# A minibinder interface on a Paenibacillus C40 family peptidase

The target, a C40 family peptidase from Paenibacillus, or possibly one domain of it: MKSLGTPYEYGSSRSSTATFDCSDFVRQAYKDALGLTLPADSRQQGDYIKDNGTAVYSIDSLKRGDLVFFMSYKGSSAKSYQGIDKQKQRITHVAIYLGNGQLLHTYSKESGGVIVDQLDGAWVHRFMFGGSVLK

The starting design, a 65-residue minibinder: QWSPFTVNGKTFGSSPEEQDDKVIFNMVQKMPKKQAKKLLESMLKDAPKDEKEFLKALLEEVLKR

Predicted complex (target, then binder):
């Protein structure tokens, strides 16, 4: 798996302290389309989803349009995440779920604002929860 | 509340599930044609039947650019 299931490393490395690139994208997308202002960063956006009562904790429960939240990358294999209580991890990344295992997100401005990744590999291991911004 | 919208002469956004499609529609409208085409073709390849109408309409609109 070349780039699937992991962030592309070049842009992410350069922006390592700026989780705002991913959360800024999500925030702008909902503001522009629906006039809905989400919280400023991915941690607050995650809290928003939990407070909204729409959080789901299984990938199979995700629906198109849901936000999806991820913990830090610790390796490409499930073993790197063994014994981790995912509910206690920091959110470090957010994406929009497109359905069919597809994530819409951005790591850096160089990516043209948006890229699509498959929700597989390390992304599955990093998955914490997702949920609908609406309702 | 729901706010219908039009893609390539067809109306969408008539249900709560379709309102999230407005977010996708808006983002595609901001993408360069080549990027938008590539994204929509990827989404269509594995899309369920009930999603294909929206995605096809959007792809047709992108191709007219």

The site joins a helical stretch of the target (F25, A29, Y30, D32, A33, L34) to a hydrophobic strand surface (I96, L98, L104, V116), with the target's R64, N100 and Q102 along the edge. The binder's helix 1 crosses both surfaces, helix 2 lies on the strands, and helix 3 reaches R64. All structures here are computer models, and all binding effects are predicted from them rather than measured. Replacements are always in the binder.

## Helix 1 and the R64 edge

The first variant is I24->V + P48->K + E51->G. Binder I24 rests on the target's R64 and L98, P48 grazes N100, and E51 forms a salt bridge with R64. The model suggests that the combination lowers affinity. The variant has no reliable placement on the target, and the loss cannot be assigned to any one replacement.

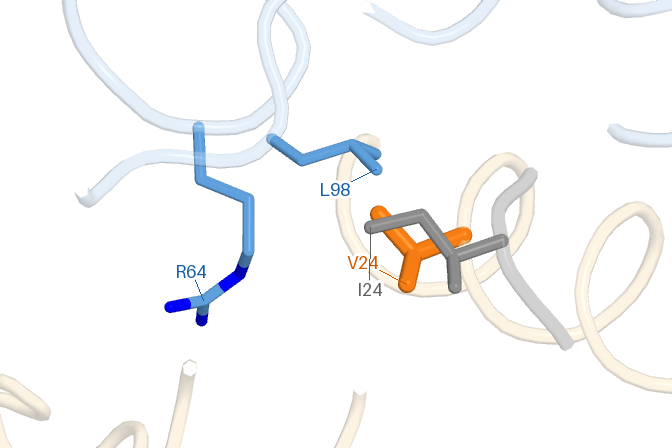
I24->V beside target R64 and L98, with the old side chain in gray, the new one in orange and target residues in blue. Each close-up shows one of several predicted models, with close polar atoms joined by dashes; the text counts only contacts that most of the models share.

V23->T changes a helix 1 residue nestled among the target's A29, Y30, A33 and L34. It yields a binder predicted to be looser, whose position on the target is uncertain. Threonine has nearly the shape of valine, so the likely cost is a hydroxyl group in a mostly nonpolar pocket.

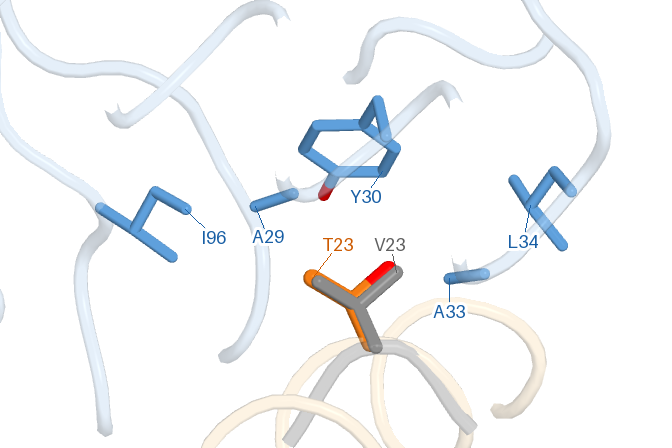
V23->T with target A29, Y30, A33, L34 and I96.

I24->V is next made alone, shortening the side chain that meets target R64 and L98. Against the best design so far, still the starting sequence, it is predicted to be worse. Again no dependable pose emerges. This replacement suffices for a loss, perhaps because valine covers less of L98 and of the arginine's aliphatic stem.

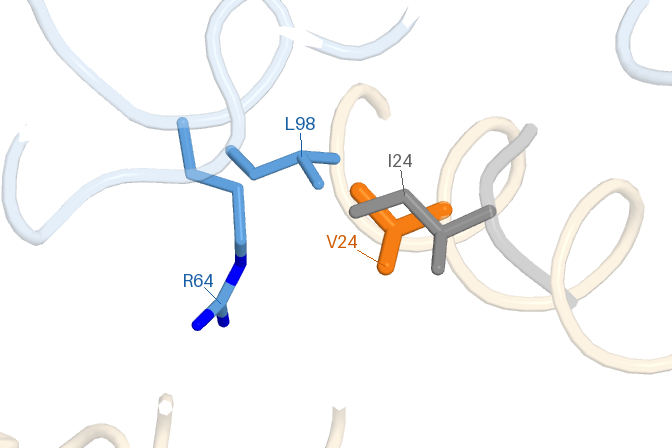
I24->V on its own, with target R64 and L98.

## The rim and the approach to helix 1

S42->D replaces a helix 2 serine that hydrogen bonds to target Q102. The modelled interaction is essentially undisturbed. The aspartate only brushes N100 and Q102, and binder M27 loses contact with target I96. The serine's hydrogen bond appears dispensable, and the starting design is retained.

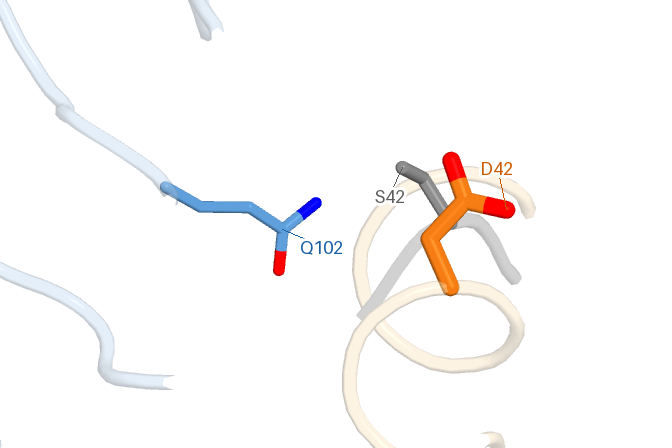
S42->D beside target Q102.

Q19->R alters a helix 1 residue in marginal contact with target L34 and L134. It seems inconsequential for predicted binding and is not kept. The variant's pose is uncertain, however, so this is weak evidence that the position tolerates arginine.

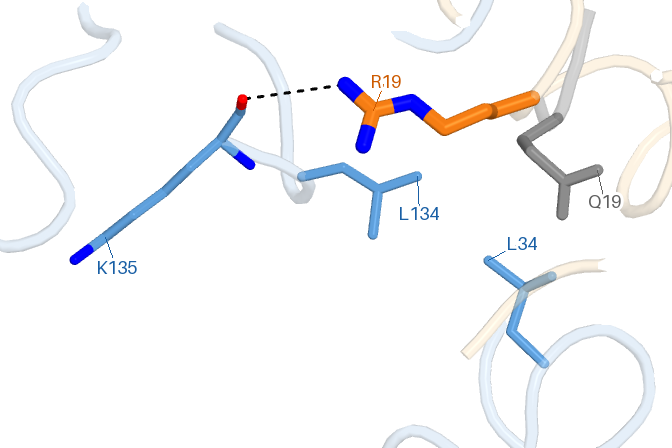
Q19->R with target L34, L134 and K135.

N26->T + M27->Q + E51->K alters the centre and the rim together. Binder N26 lies against target D32 and A33, M27 against F25, A29, I96 and L104, and E51 pairs with R64. According to the model, affinity probably stays about the same. T26 keeps A33, Q27 keeps all but I96, and K51 puts a positive charge beside R64. The E51 salt bridge may matter little, although opposing effects could cancel. None of these replacements is carried forward.

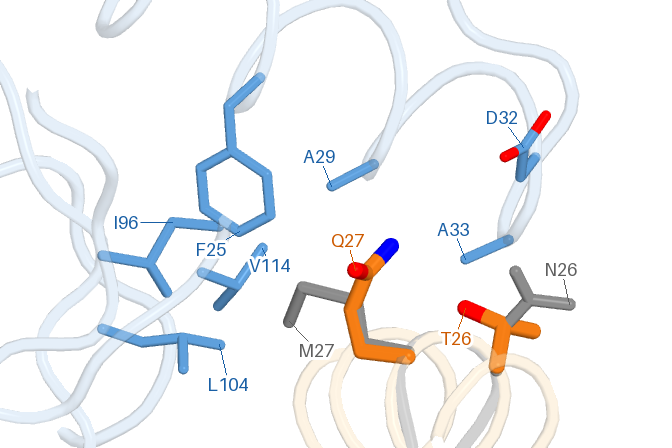
M27->Q and N26->T with target F25, A29, D32, A33, I96, L104 and V114.

P16->Q changes a proline early in helix 1 that just reaches target K135. The result is predicted to be equivalent to the best design so far, which stands. The glutamine lies against L134 and K135 and hydrogen bonds to their backbone. Such peripheral bonds may do little more than replace bonds to water.

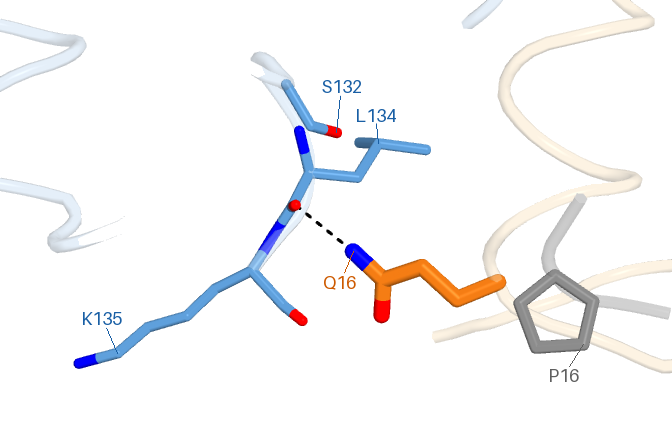
P16->Q with target S132, L134 and K135.

D21->F replaces the helix 1 aspartate that forms a salt bridge with target R64. Predicted binding is about level, and the replacement is not adopted. The ring hardly meets R64. Binder W2, E17 and Q19 gain contacts with target L34, R64 and L134 respectively, while V23 loses A29 and L34 and I24 loses R64. These shifts may offset one another.

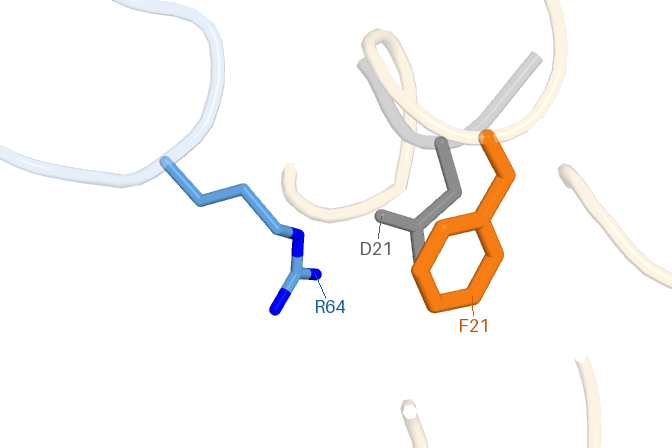
D21->F beside target R64.

W2->Y changes a loop residue near the binder's N-terminus that has no steady contact with the target. The interaction is predicted to be reinforced, and this variant becomes the best design so far. The tyrosine has no steady contact either, so the interface offers no explanation for the gain.

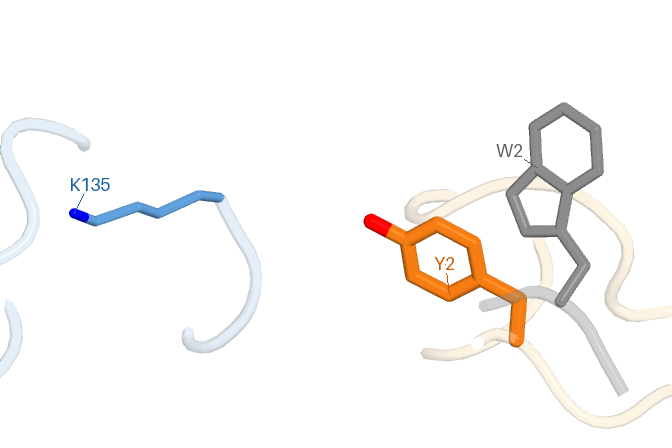
W2->Y with target K135.

## The hydrophobic centre and helix 2

M27->I is made in the Y2 design, where the methionine touches target F25 and L104. It appears strongly favorable to predicted binding and is carried forward. Isoleucine keeps those contacts and adds A29, while binder Q19 settles against target L134. A compact, branched side chain plausibly fits this surface with less loss of freedom than flexible methionine.

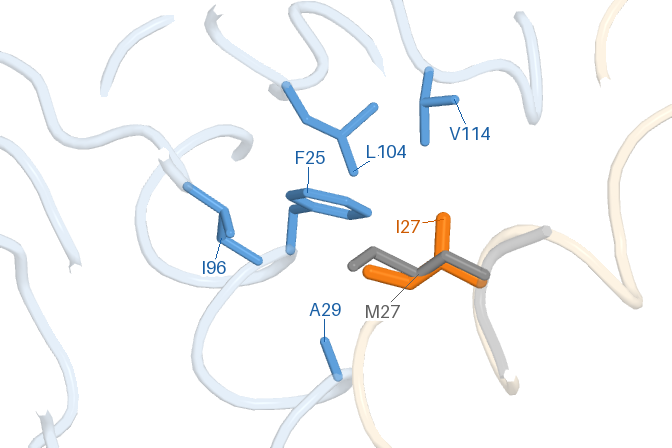
M27->I with target F25, A29, I96, L104 and V114.

L39->D replaces a helix 2 leucine lying on target L98 and V116. The model indicates a large fall in affinity. Aspartate retains only V116, and the binder loses hydrogen bonds from D20 to target S132 and from E51 to R64. The likely cause is a carboxylate stripped of water on a hydrophobic strand surface.

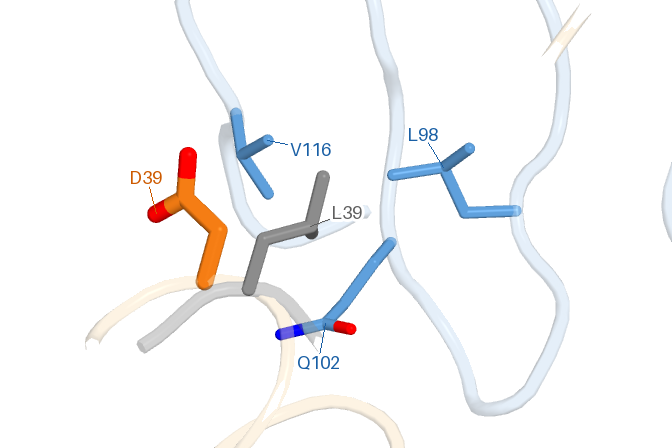
L39->D with target L98, Q102 and V116.

S42->R revisits the serine, which now hydrogen bonds to target Q102 and, through backbone, to N100. It yields a looser binder in the prediction. Arginine makes only glancing contact with Q102, V116 and Q118. Since the smaller aspartate was tolerated earlier, bulk may be the difficulty.

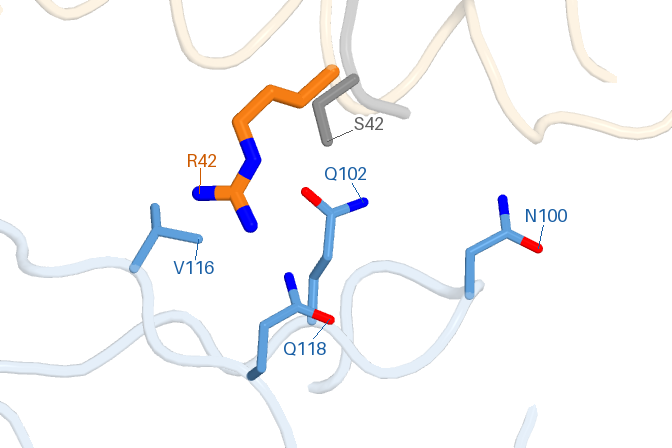
S42->R with target N100, Q102, V116 and Q118.

## Both helices across the target's strands

In D20->L + K22->R + D46->K, the old D20 touches target G65 and hydrogen bonds to S132, K22 lies on A33 and L34, and D46 skims N100. Relative to the Y2, I27 design, the variant is predicted to be far better, and all three replacements are kept. L20 spreads over R64, G65 and L98, R22 retains A33, and K46 meets Q102. Binder L39 gains L104, V114 and I115, while V23 loses A29 and L34 and I24 draws away from R64. Wider nonpolar coverage of the strands is a reasonable explanation, but no replacement can be credited individually.

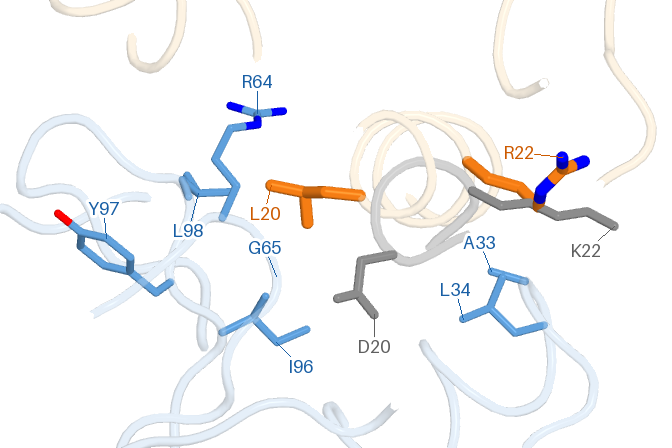
D20->L and K22->R with target A33, L34, R64, G65, I96, Y97 and L98.

I27->V trims the residue that now touches target F25 and A29. The computed interaction is about unchanged, and isoleucine stays. Valine keeps only F25; binder N26 moves from A33 to D32, M43 loses L104, and P48 loses N100. A branched hydrophobic side chain against F25 may be enough.

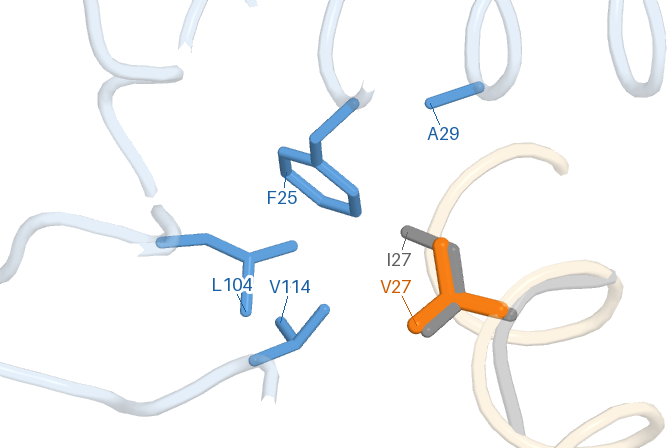
I27->V with target F25, A29, L104 and V114.

I27->P changes the same contact with target F25 and A29. It appears strongly unfavorable to predicted binding. Proline still touches F25, but binder L20 leaves R64, G65 and L98 for Y30, V23 meets I96, and N26 bonds to the D32 backbone. Lacking an amide hydrogen, proline probably distorts helix 1 and displaces its hydrophobic face.

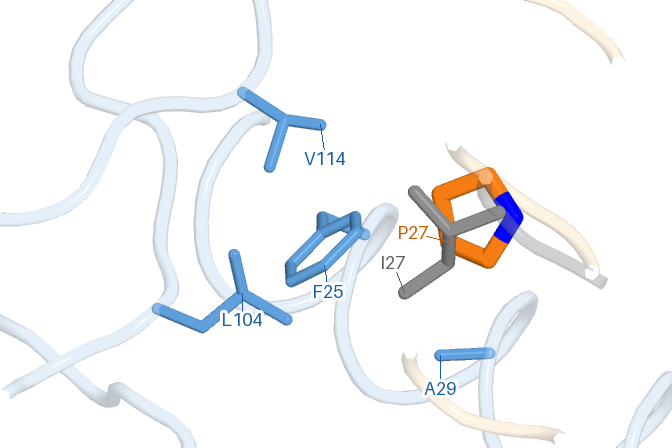
I27->P with target F25, A29, L104 and V114.

I24->E replaces an isoleucine that by now only lightly touches target R64 and L98. Modelled affinity drops sharply. This is despite a new salt bridge to R64 and a contact between binder K46 and target Q118. The contacts do not explain the loss, but together with the valine result it suggests a need for nonpolar bulk here, possibly to support the binder's own fold.

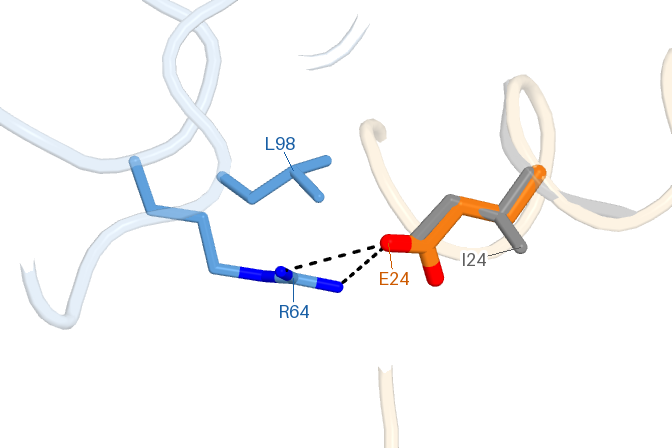
I24->E with target R64 and L98.

S42->Y replaces the serine, here resting on target V116 with a backbone hydrogen bond to Q102. The variant is predicted to bind more loosely. Tyrosine keeps V116 and hydrogen bonds to Q118, but binder L39 and M43 both lose L104. As with arginine, a large side chain may hold helix 2 away from the strands.

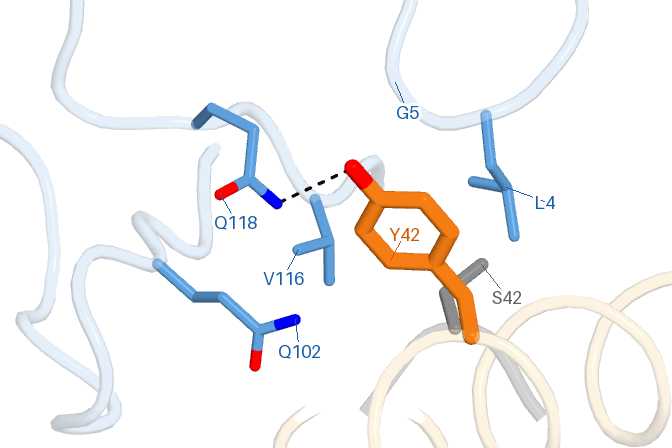
S42->Y with target L4, G5, Q102, V116 and Q118.

## The interface as a whole

The best design overall carries W2->Y + D20->L + K22->R + M27->I + D46->K. It is predicted to bind far better than the starting design, and its interface is modelled with confidence.

Its sequence: QYSPFTVNGKTFGSSPEEQLDRVIFNIVQKMPKKQAKKLLESMLKKAPKDEKEFLKALLEEVLKR

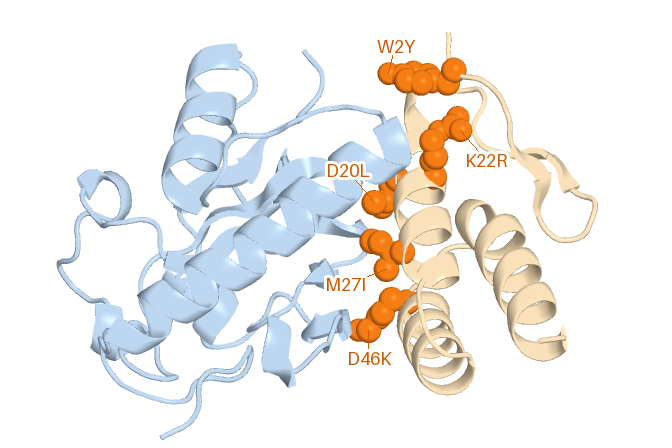
The final complex, with the target in pale blue, the binder in pale orange and side chains that differ from the start as orange spheres.

The predictions favor a continuous hydrophobic face on the binder: isoleucine or valine at 27 against target F25, valine at 23 against Y30 and A33, isoleucine at 24, and leucine at 39, which joins M43 on the strands around L104 and V116. Leucine at 20, covering target R64, G65 and L98, is favored as part of a set with R22 and K46. Position 42 suits a small residue, and tyrosine is preferred to tryptophan at 2 for reasons the contacts do not reveal.

At the rim, binder D21 and E51 pair with target R64, and K30 with D32, but added polar bonds bring no predicted gain in themselves. The predictions argue against a hydroxyl at 23, a shorter side chain at 24, a carboxylate at 24 or 39, proline at 27, and bulk at 42.